Varying a nanobody against a DUF3244 protein

The target was a DUF3244 domain-containing protein from Phocaeicola faecicola: MKKQVLFSLLFSLLTLISADAQTFFTIENNWKNTSNKDRNSPLLSIEKGQLTISSDKTIEGLCIKIKDTTGHLISQEEICLAANSPHLIPTETLSPGKYLVEIRKGDNYILGYLEK

The starting binder was a 125-residue nanobody: QVQLQESGGGLVQPGGSLRLSCAASGLTSNASWRGWFRQAPGKEREFVAMISSNSTFTDYADSVKGRFTISRDNGKNTVYLQMDSLKPEDTAVYYCAATNNPSGGWRNAESYSSWGQGTQVTVSS

The predicted pose of the binder on its target:
Amino acid sequence: MKKQVLFSLLFSLLTLISADAQTFFTIENNWKNTSNKDRNSPLLSIEKGQLTISSDKTIEGLCIKIKDTTGHLISQEEICLAANSPHLIPTETLSPGKYLVEIRKGDNYILGYLEK
Amino acid sequence: QVQLQESGGGLVQPGGSLRLSCAASGLTSNASWRGWFRQAPGKEREFVAMISSNSTFTDYADSVKGRFTISRDNGKNTVYLQMDSLKPEDTAVYYCAATNNPSGGWRNAESYSSWGQGTQVTVSS
Repeated sequence: MKKQVLFSLLFSLLTLISADAQTFFTIENNWKNTSNKDRNSPLLSIEKGQLTISSDKTIEGLCIKIKDTTGHLISQEEICLAANSPHLIPTETLSPGKYLVEIRKGDNYILGYLEK
Repeated sequence: QVQLQESGGGLVQPGGSLRLSCAASGLTSNASWRGWFRQAPGKEREFVAMISSNSTFTDYADSVKGRFTISRDNGKNTVYLQMDSLKPEDTAVYYCAATNNPSGGWRNAESYSSWGQGTQVTVSS
């Protein structure tokens, strides 16, 4: 149970930007290749109050979905995530609330929790 | 297939407490996400609570926030629902559920692939 580190990082970002800033953490990461040294999966984080995704490898056909807690699709995009070039996941139009963020390529996926 | 077994239901007076347990077994006994749902007579099954595989994320229906607490013991592959300050409207059959892929939304019963048979909770004076 090591989510305390993630919460500490998010807390630091919130104190820099605003108490109204959104928060994010990864609930589940089912990306193949479990080596953390090479960072085999995309990384999602809050950077300057904005949800971003990055990877040290280029990932074509990366699908990003935002859903509500009952699974209703709110938005989606398909991108080519260039290596070491963070992509901003749009969240500006979301009402305050709880959201599921799904990052998927084929059978690989990451599920995250976003609170606006 | 994950097999789920609820226990701990019963009759209790308003204001009382019960603790439900949900033990999991089967090929994938370490199911990632666990939830509790309930169904009162004549009503649709409704979401009560969920807990993530690593226990760091939980969610509750508004009707039970502050009164119910979900927890899990992965060493025993068991999920608990502590129900305090029980009310007559909490009377229902309580079902535990599990899924390895909650991408359909954790409050949506259709996202859960495995279900227990249910345990009756009755709150009456």

The site combined a strand surface with a neighboring loop, target Thr69 to Gly71. On the strands, binder Phe57 lay against target Phe25, Ile27 and Tyr113, and binder Asp59 formed a salt bridge with target Lys98. The binder's CDR3 ran along the loop. Numbering is sequential along each chain, not by an antibody scheme. All structures and binding changes were computed, and none was confirmed by measurement.

The first variant combined Ser103Ile and Trp106Val in CDR3. Ser103 had made a backbone hydrogen bond to target Lys67, while Trp106 had paired backbones with target Thr69 and rested on Thr69, Leu100 and Tyr113. The prediction flagged a possible affinity loss. No reliable pose emerged, so the cause was uncertain, though valine may have been too small to replace the ring. The starting design remained the running best.

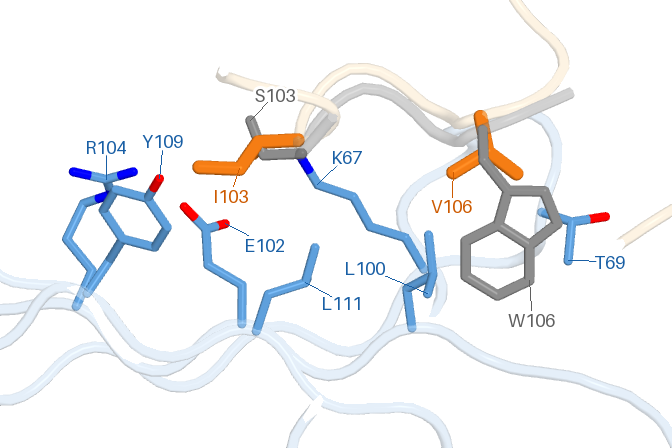
Ser103Ile and Trp106Val, with old side chains gray, new ones orange, and target residues including Lys67, Thr69 and Leu100 blue. In every panel, a dashed line is a polar contact in that particular model; a bond that most other predictions lack is treated as absent in the text.

Next, Trp106Tyr was paired with Trp33Phe in CDR1, where Trp33 had touched target Ile27 and hydrogen-bonded to Glu28. Owing to these mutations, the modelled complex strengthened, and both were kept. Phe33 lost the hydrogen bond but reached target Leu111 as well as Ile27. Tyr106 gave up only Tyr113, and binder Pro102 gained contact with target Tyr109. Smaller aromatic rings may have seated the loops better, though neither could be credited alone.

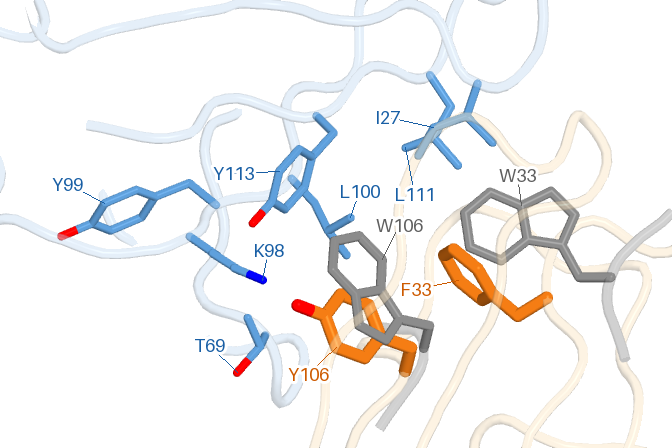
Trp33Phe and Trp106Tyr with target Ile27, Thr69, Leu100, Leu111 and Tyr113.

Ser52Asn changed a CDR2 residue that sat against target Ile27. Compared with the running best, it was predicted to win on binding and was carried forward. Asn52 kept that contact and hydrogen-bonded to the Ile27 backbone, while binder Asn54 lost its own bond there. Position 52 may have offered the better geometry.

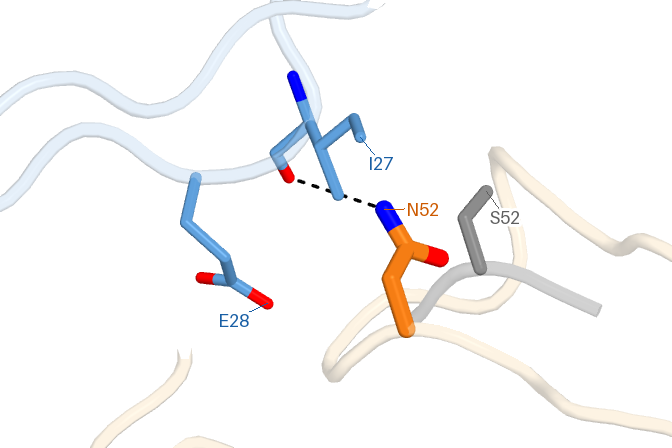
Ser52Asn beside target Ile27 and Glu28.

Phe33Trp and Tyr106Phe followed. Phe33 had been touching target Ile27, Glu28 and Leu111, and Tyr106 target Thr69 and Leu100. For this pair, binding was expected to fall, and neither was kept. Trp33 regained its Glu28 hydrogen bond and Phe106 reached target Tyr113, but binder Thr56 left target Phe25. The restored contacts perhaps came at the cost of overall fit.

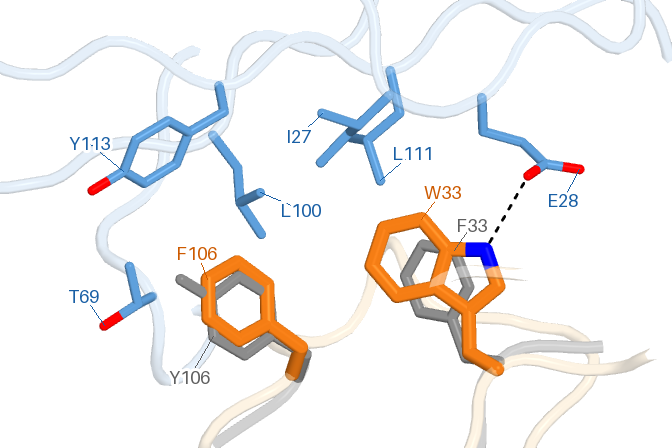
Phe33Trp and Tyr106Phe with target Ile27, Glu28, Leu100 and Tyr113.

Gly105Gln added a side chain where CDR3 had only grazed target Thr69, Thr70, Gly71 and Leu100. It made predicted binding much weaker and was dropped. Gln105 merely brushed target Lys67 and Gly71, while binder Thr56 lost target Phe25, Asp59 its salt bridge and Ser103 its backbone bond. Glycine probably allowed a loop shape or close approach that the wider interface needed.

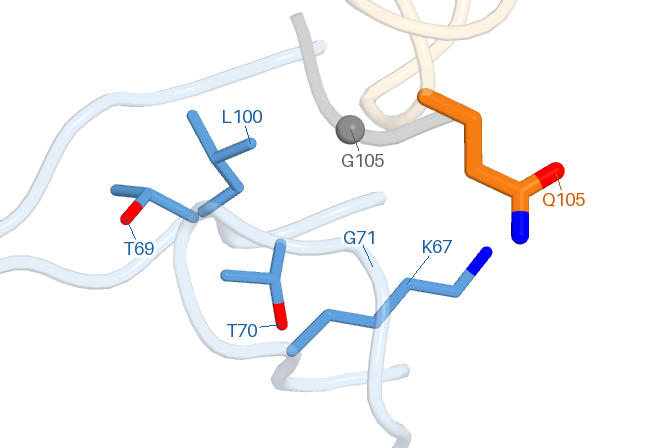
Gly105Gln among target Lys67, Thr69, Thr70, Gly71 and Leu100.

Thr56Ala and Tyr106Gln replaced a CDR2 contact with target Phe25 and the ring lying on target Thr69 and Leu100. Engineered into the running best, they greatly loosened predicted binding and were discarded. There was no dependable pose to inspect. As with valine earlier, losing the aromatic ring at 106 was a plausible cause, but Thr56Ala may have contributed.

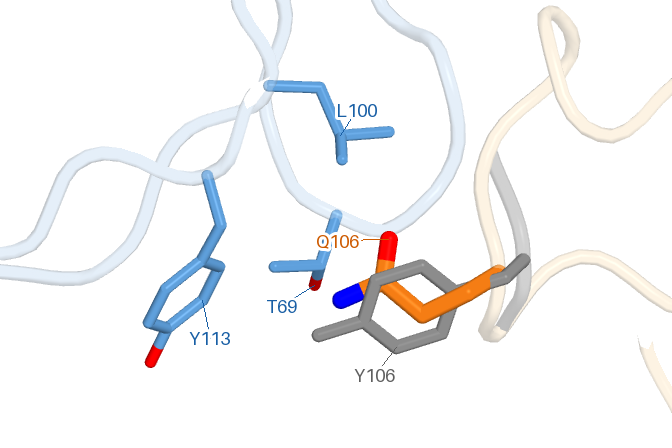
Tyr106Gln with target Thr69, Leu100 and Tyr113.

Ser103Lys came with Arg107Gln. Ser103 had bonded to target Lys67, and Arg107 had paired backbones with target Thr69, touching Thr69 and Thr70 near the similarly charged Lys98. The prediction suggested little change in affinity, so the running best stood. Both backbone interactions survived, and Gln107 made a further hydrogen bond to Thr69 but left Thr70. Reliance on the backbone may explain the tolerance.

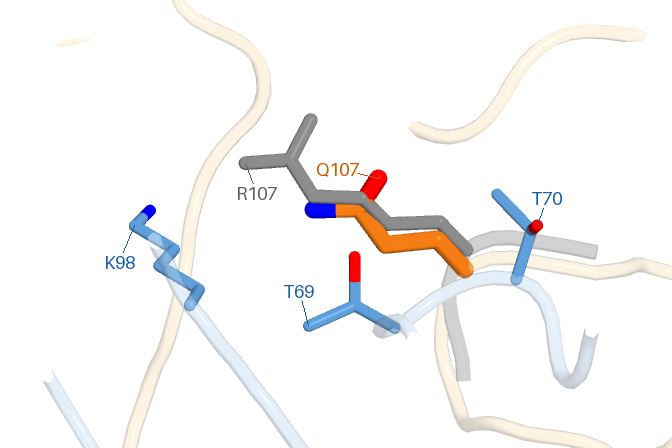
Arg107Gln near target Thr69, Thr70 and Lys98.

Ser32Lys in CDR1 and Asn101Asp in CDR3 altered residues with no lasting target contact. With these mutations, the computed complex strengthened, and both joined the running best. Lys32 lay against target Glu28 and formed a salt bridge, while Asp101 still had no steady partner. The new charge pair was the likelier cause, although it was never tested alone.

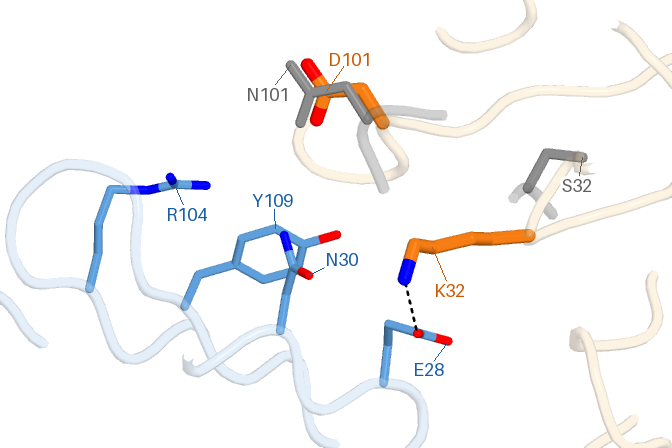
Ser32Lys and Asn101Asp with target Glu28, Asn30, Arg104 and Tyr109.

Thr56Val and Ser103Gly changed the residues meeting target Phe25 and Lys67, respectively. Against the running best, the pair was predicted to lose heavily on binding and was set aside. Val56 lost hold of Phe25, while Gly103 kept the backbone bond. Binder Asn100 gained a bond to target Tyr109, but binder Asp101 now sat near target Glu102. Repulsion between those acids, the lost packing and a floppier CDR3 could all have mattered.

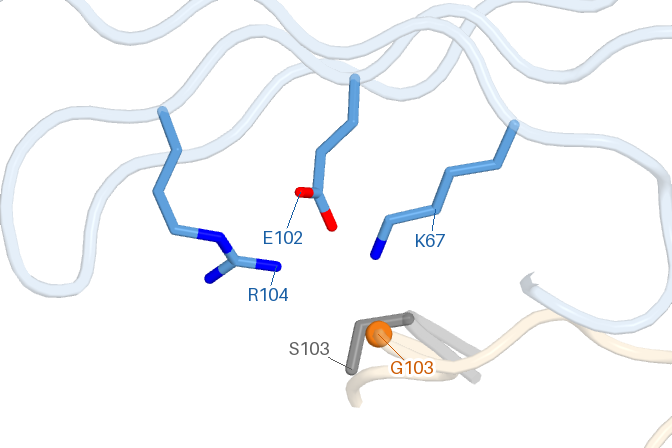
Ser103Gly near target Lys67, Glu102 and Arg104.

Thr56Ala returned alongside Arg107Tyr. Thr56 had rested on target Phe25, and Arg107 on target Thr69 and Thr70. For this variant, the model expected binding to fall, and it was not kept. Tyr107 preserved the backbone pairing and replaced the charge conflict at target Lys98 with a hydrogen bond, but lost arginine's additional bond to Thr69. Ala56 scarcely reached Phe25. These losses may have outweighed the gain.

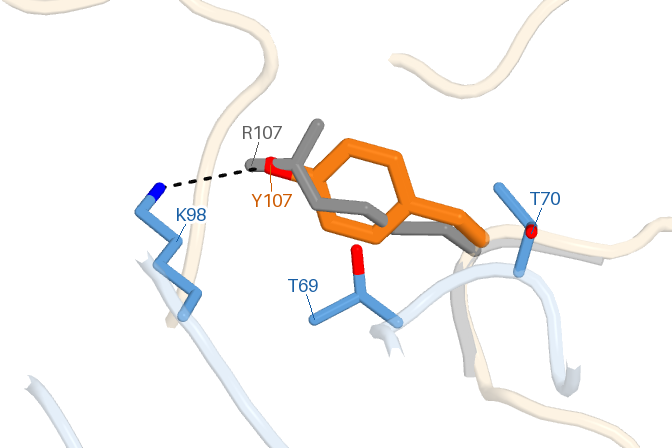
Arg107Tyr with target Thr69, Thr70 and Lys98, the old binder overlaid on the new pose.

Pro102Ile and Ser103Arg changed CDR3 neighbors that had contacted target Leu111 and Lys67, respectively. They made predicted binding stronger and were adopted. Ile102 touched target Ile27 as well as Leu111, and Arg103 kept the backbone bond while lying across target Glu102, Tyr109 and Leu111. Broader coverage of the strands probably compensated for binder Phe33 leaving Leu111 and Asn52 losing its hydrogen bond.

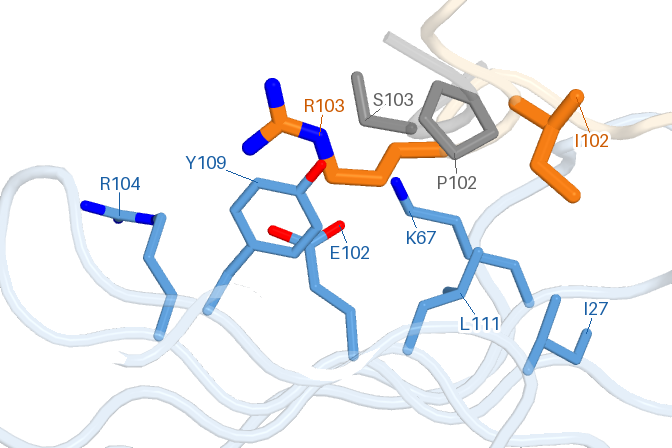
Pro102Ile and Ser103Arg with target Ile27, Lys67, Glu102, Tyr109 and Leu111.

Gly105Tyr was combined with Asn108Asp. Gly105 had skimmed the target loop, and Asn108 had touched target Thr70 and bonded to its backbone. Built into the running best, they loosened modelled binding sharply and were rejected. Tyr105 bonded to the target Thr69 backbone and packed along the loop and Leu100, but the pose shifted. Asp108 lost contact, binder Asp59 lost its salt bridge, and binder Ile102 left target Ile27. The ring may have gained local contacts by displacing the nanobody, and aspartate lacks asparagine's hydrogen-donating amide.

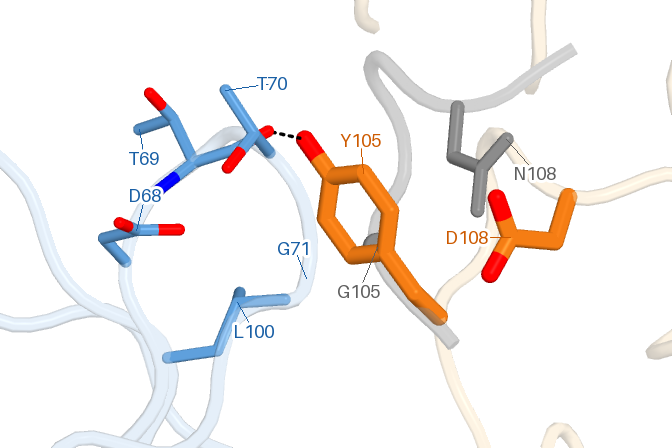
Gly105Tyr and Asn108Asp along target Asp68 to Gly71 and Leu100.

Arg103Ser and Tyr106Trp restored two starting residues. Arg103 had covered target Glu102, Tyr109 and Leu111, and Tyr106 target Thr69 and Leu100. Owing to the reversions, the predicted complex weakened, and the running best stayed. Ser103 retained its backbone bond but packed only against Leu111. Trp106 added target Ile27 and Tyr113, while binder Arg107 lost a hydrogen bond to Thr69. The larger ring apparently could not offset the losses.

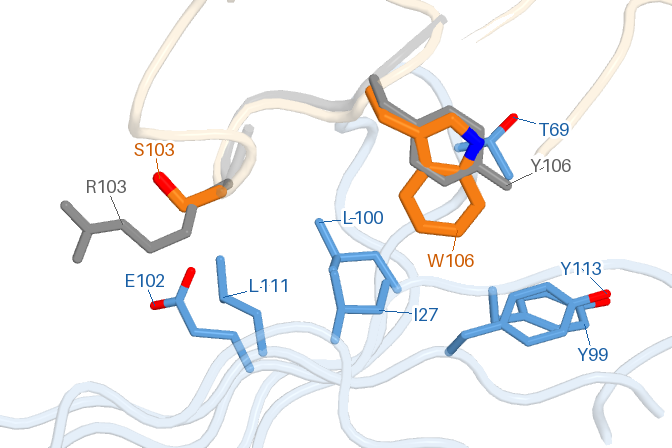
Arg103Ser and Tyr106Trp with target Ile27, Thr69, Glu102, Leu111 and Tyr113.

Asn108Ser shortened the side chain that touched and hydrogen-bonded to target Thr70. It was predicted to roughly tie with the running best on binding, so Asn108 remained. Ser108 kept the bond without the packing, suggesting that the packing contributed little.

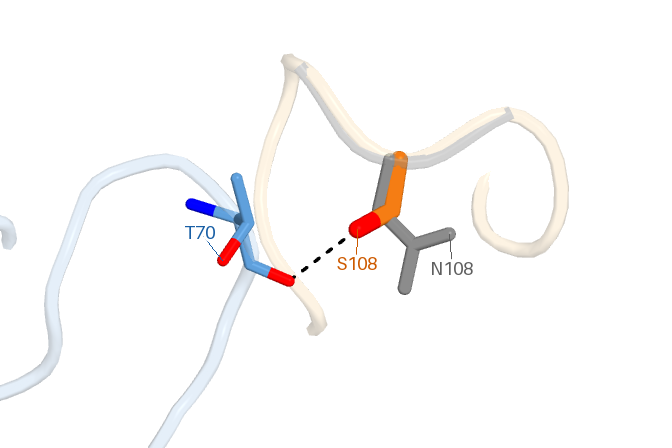
Asn108Ser beside target Thr70.

Arg103Ser was then paired with Gly104Ala, replacing the arginine spread over the target strands and a glycine that lightly met target Thr70 and Gly71. Binding was expected to fall, and neither mutation was retained. Ser103 held only its backbone bond, Ala104 made just glancing contacts, and binder Ile102 lost target Ile27. This again pointed to the value of arginine's packing without isolating it.

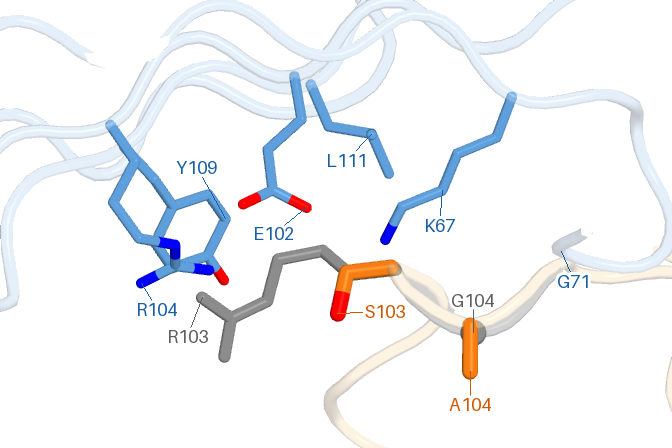
Arg103Ser and Gly104Ala with target Lys67, Gly71, Glu102, Tyr109 and Leu111.

The overall best carried Ser32Lys, Trp33Phe, Ser52Asn, Asn101Asp, Pro102Ile, Ser103Arg and Trp106Tyr. It had a confidently modelled interface and was predicted to bind far better than the start. Its sequence was: QVQLQESGGGLVQPGGSLRLSCAASGLTSNAKFRGWFRQAPGKEREFVAMINSNSTFTDYADSVKGRFTISRDNGKNTVYLQMDSLKPEDTAVYYCAATNDIRGGYRNAESYSSWGQGTQVTVSS

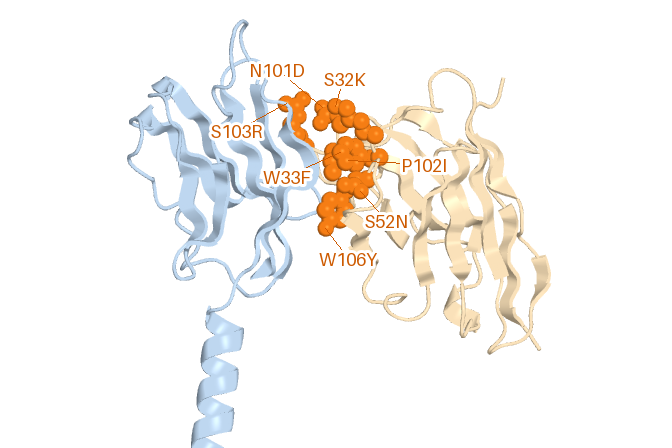
The whole final complex, target pale blue and binder pale orange, with side chains that differ from the start as orange spheres.

The predictions favored a binder that covered the target's hydrophobic strand surface, with Phe33, Phe57 and Ile102 gathered around target Ile27 and a long Arg103 extending over target Glu102, Tyr109 and Leu111. Complementary charges accompanied that packing, with binder Lys32 meeting target Glu28 and binder Asp59 meeting target Lys98. Asparagine was preferred to serine at 52, although its hydrogen bond did not persist.

Along the target loop, the favored designs paired the backbones of binder positions 106 and 107 with Thr69. They had an aromatic ring at 106, with tyrosine faring best in the combinations tried, and a hydrogen-bond donor such as asparagine or serine at 108. The predictions argued against bulky replacements for Gly105 and, less directly because those mutations always came in pairs, against replacing Thr56 or removing the ring at 106. Extra contacts at one position were no sure gain when others slipped elsewhere.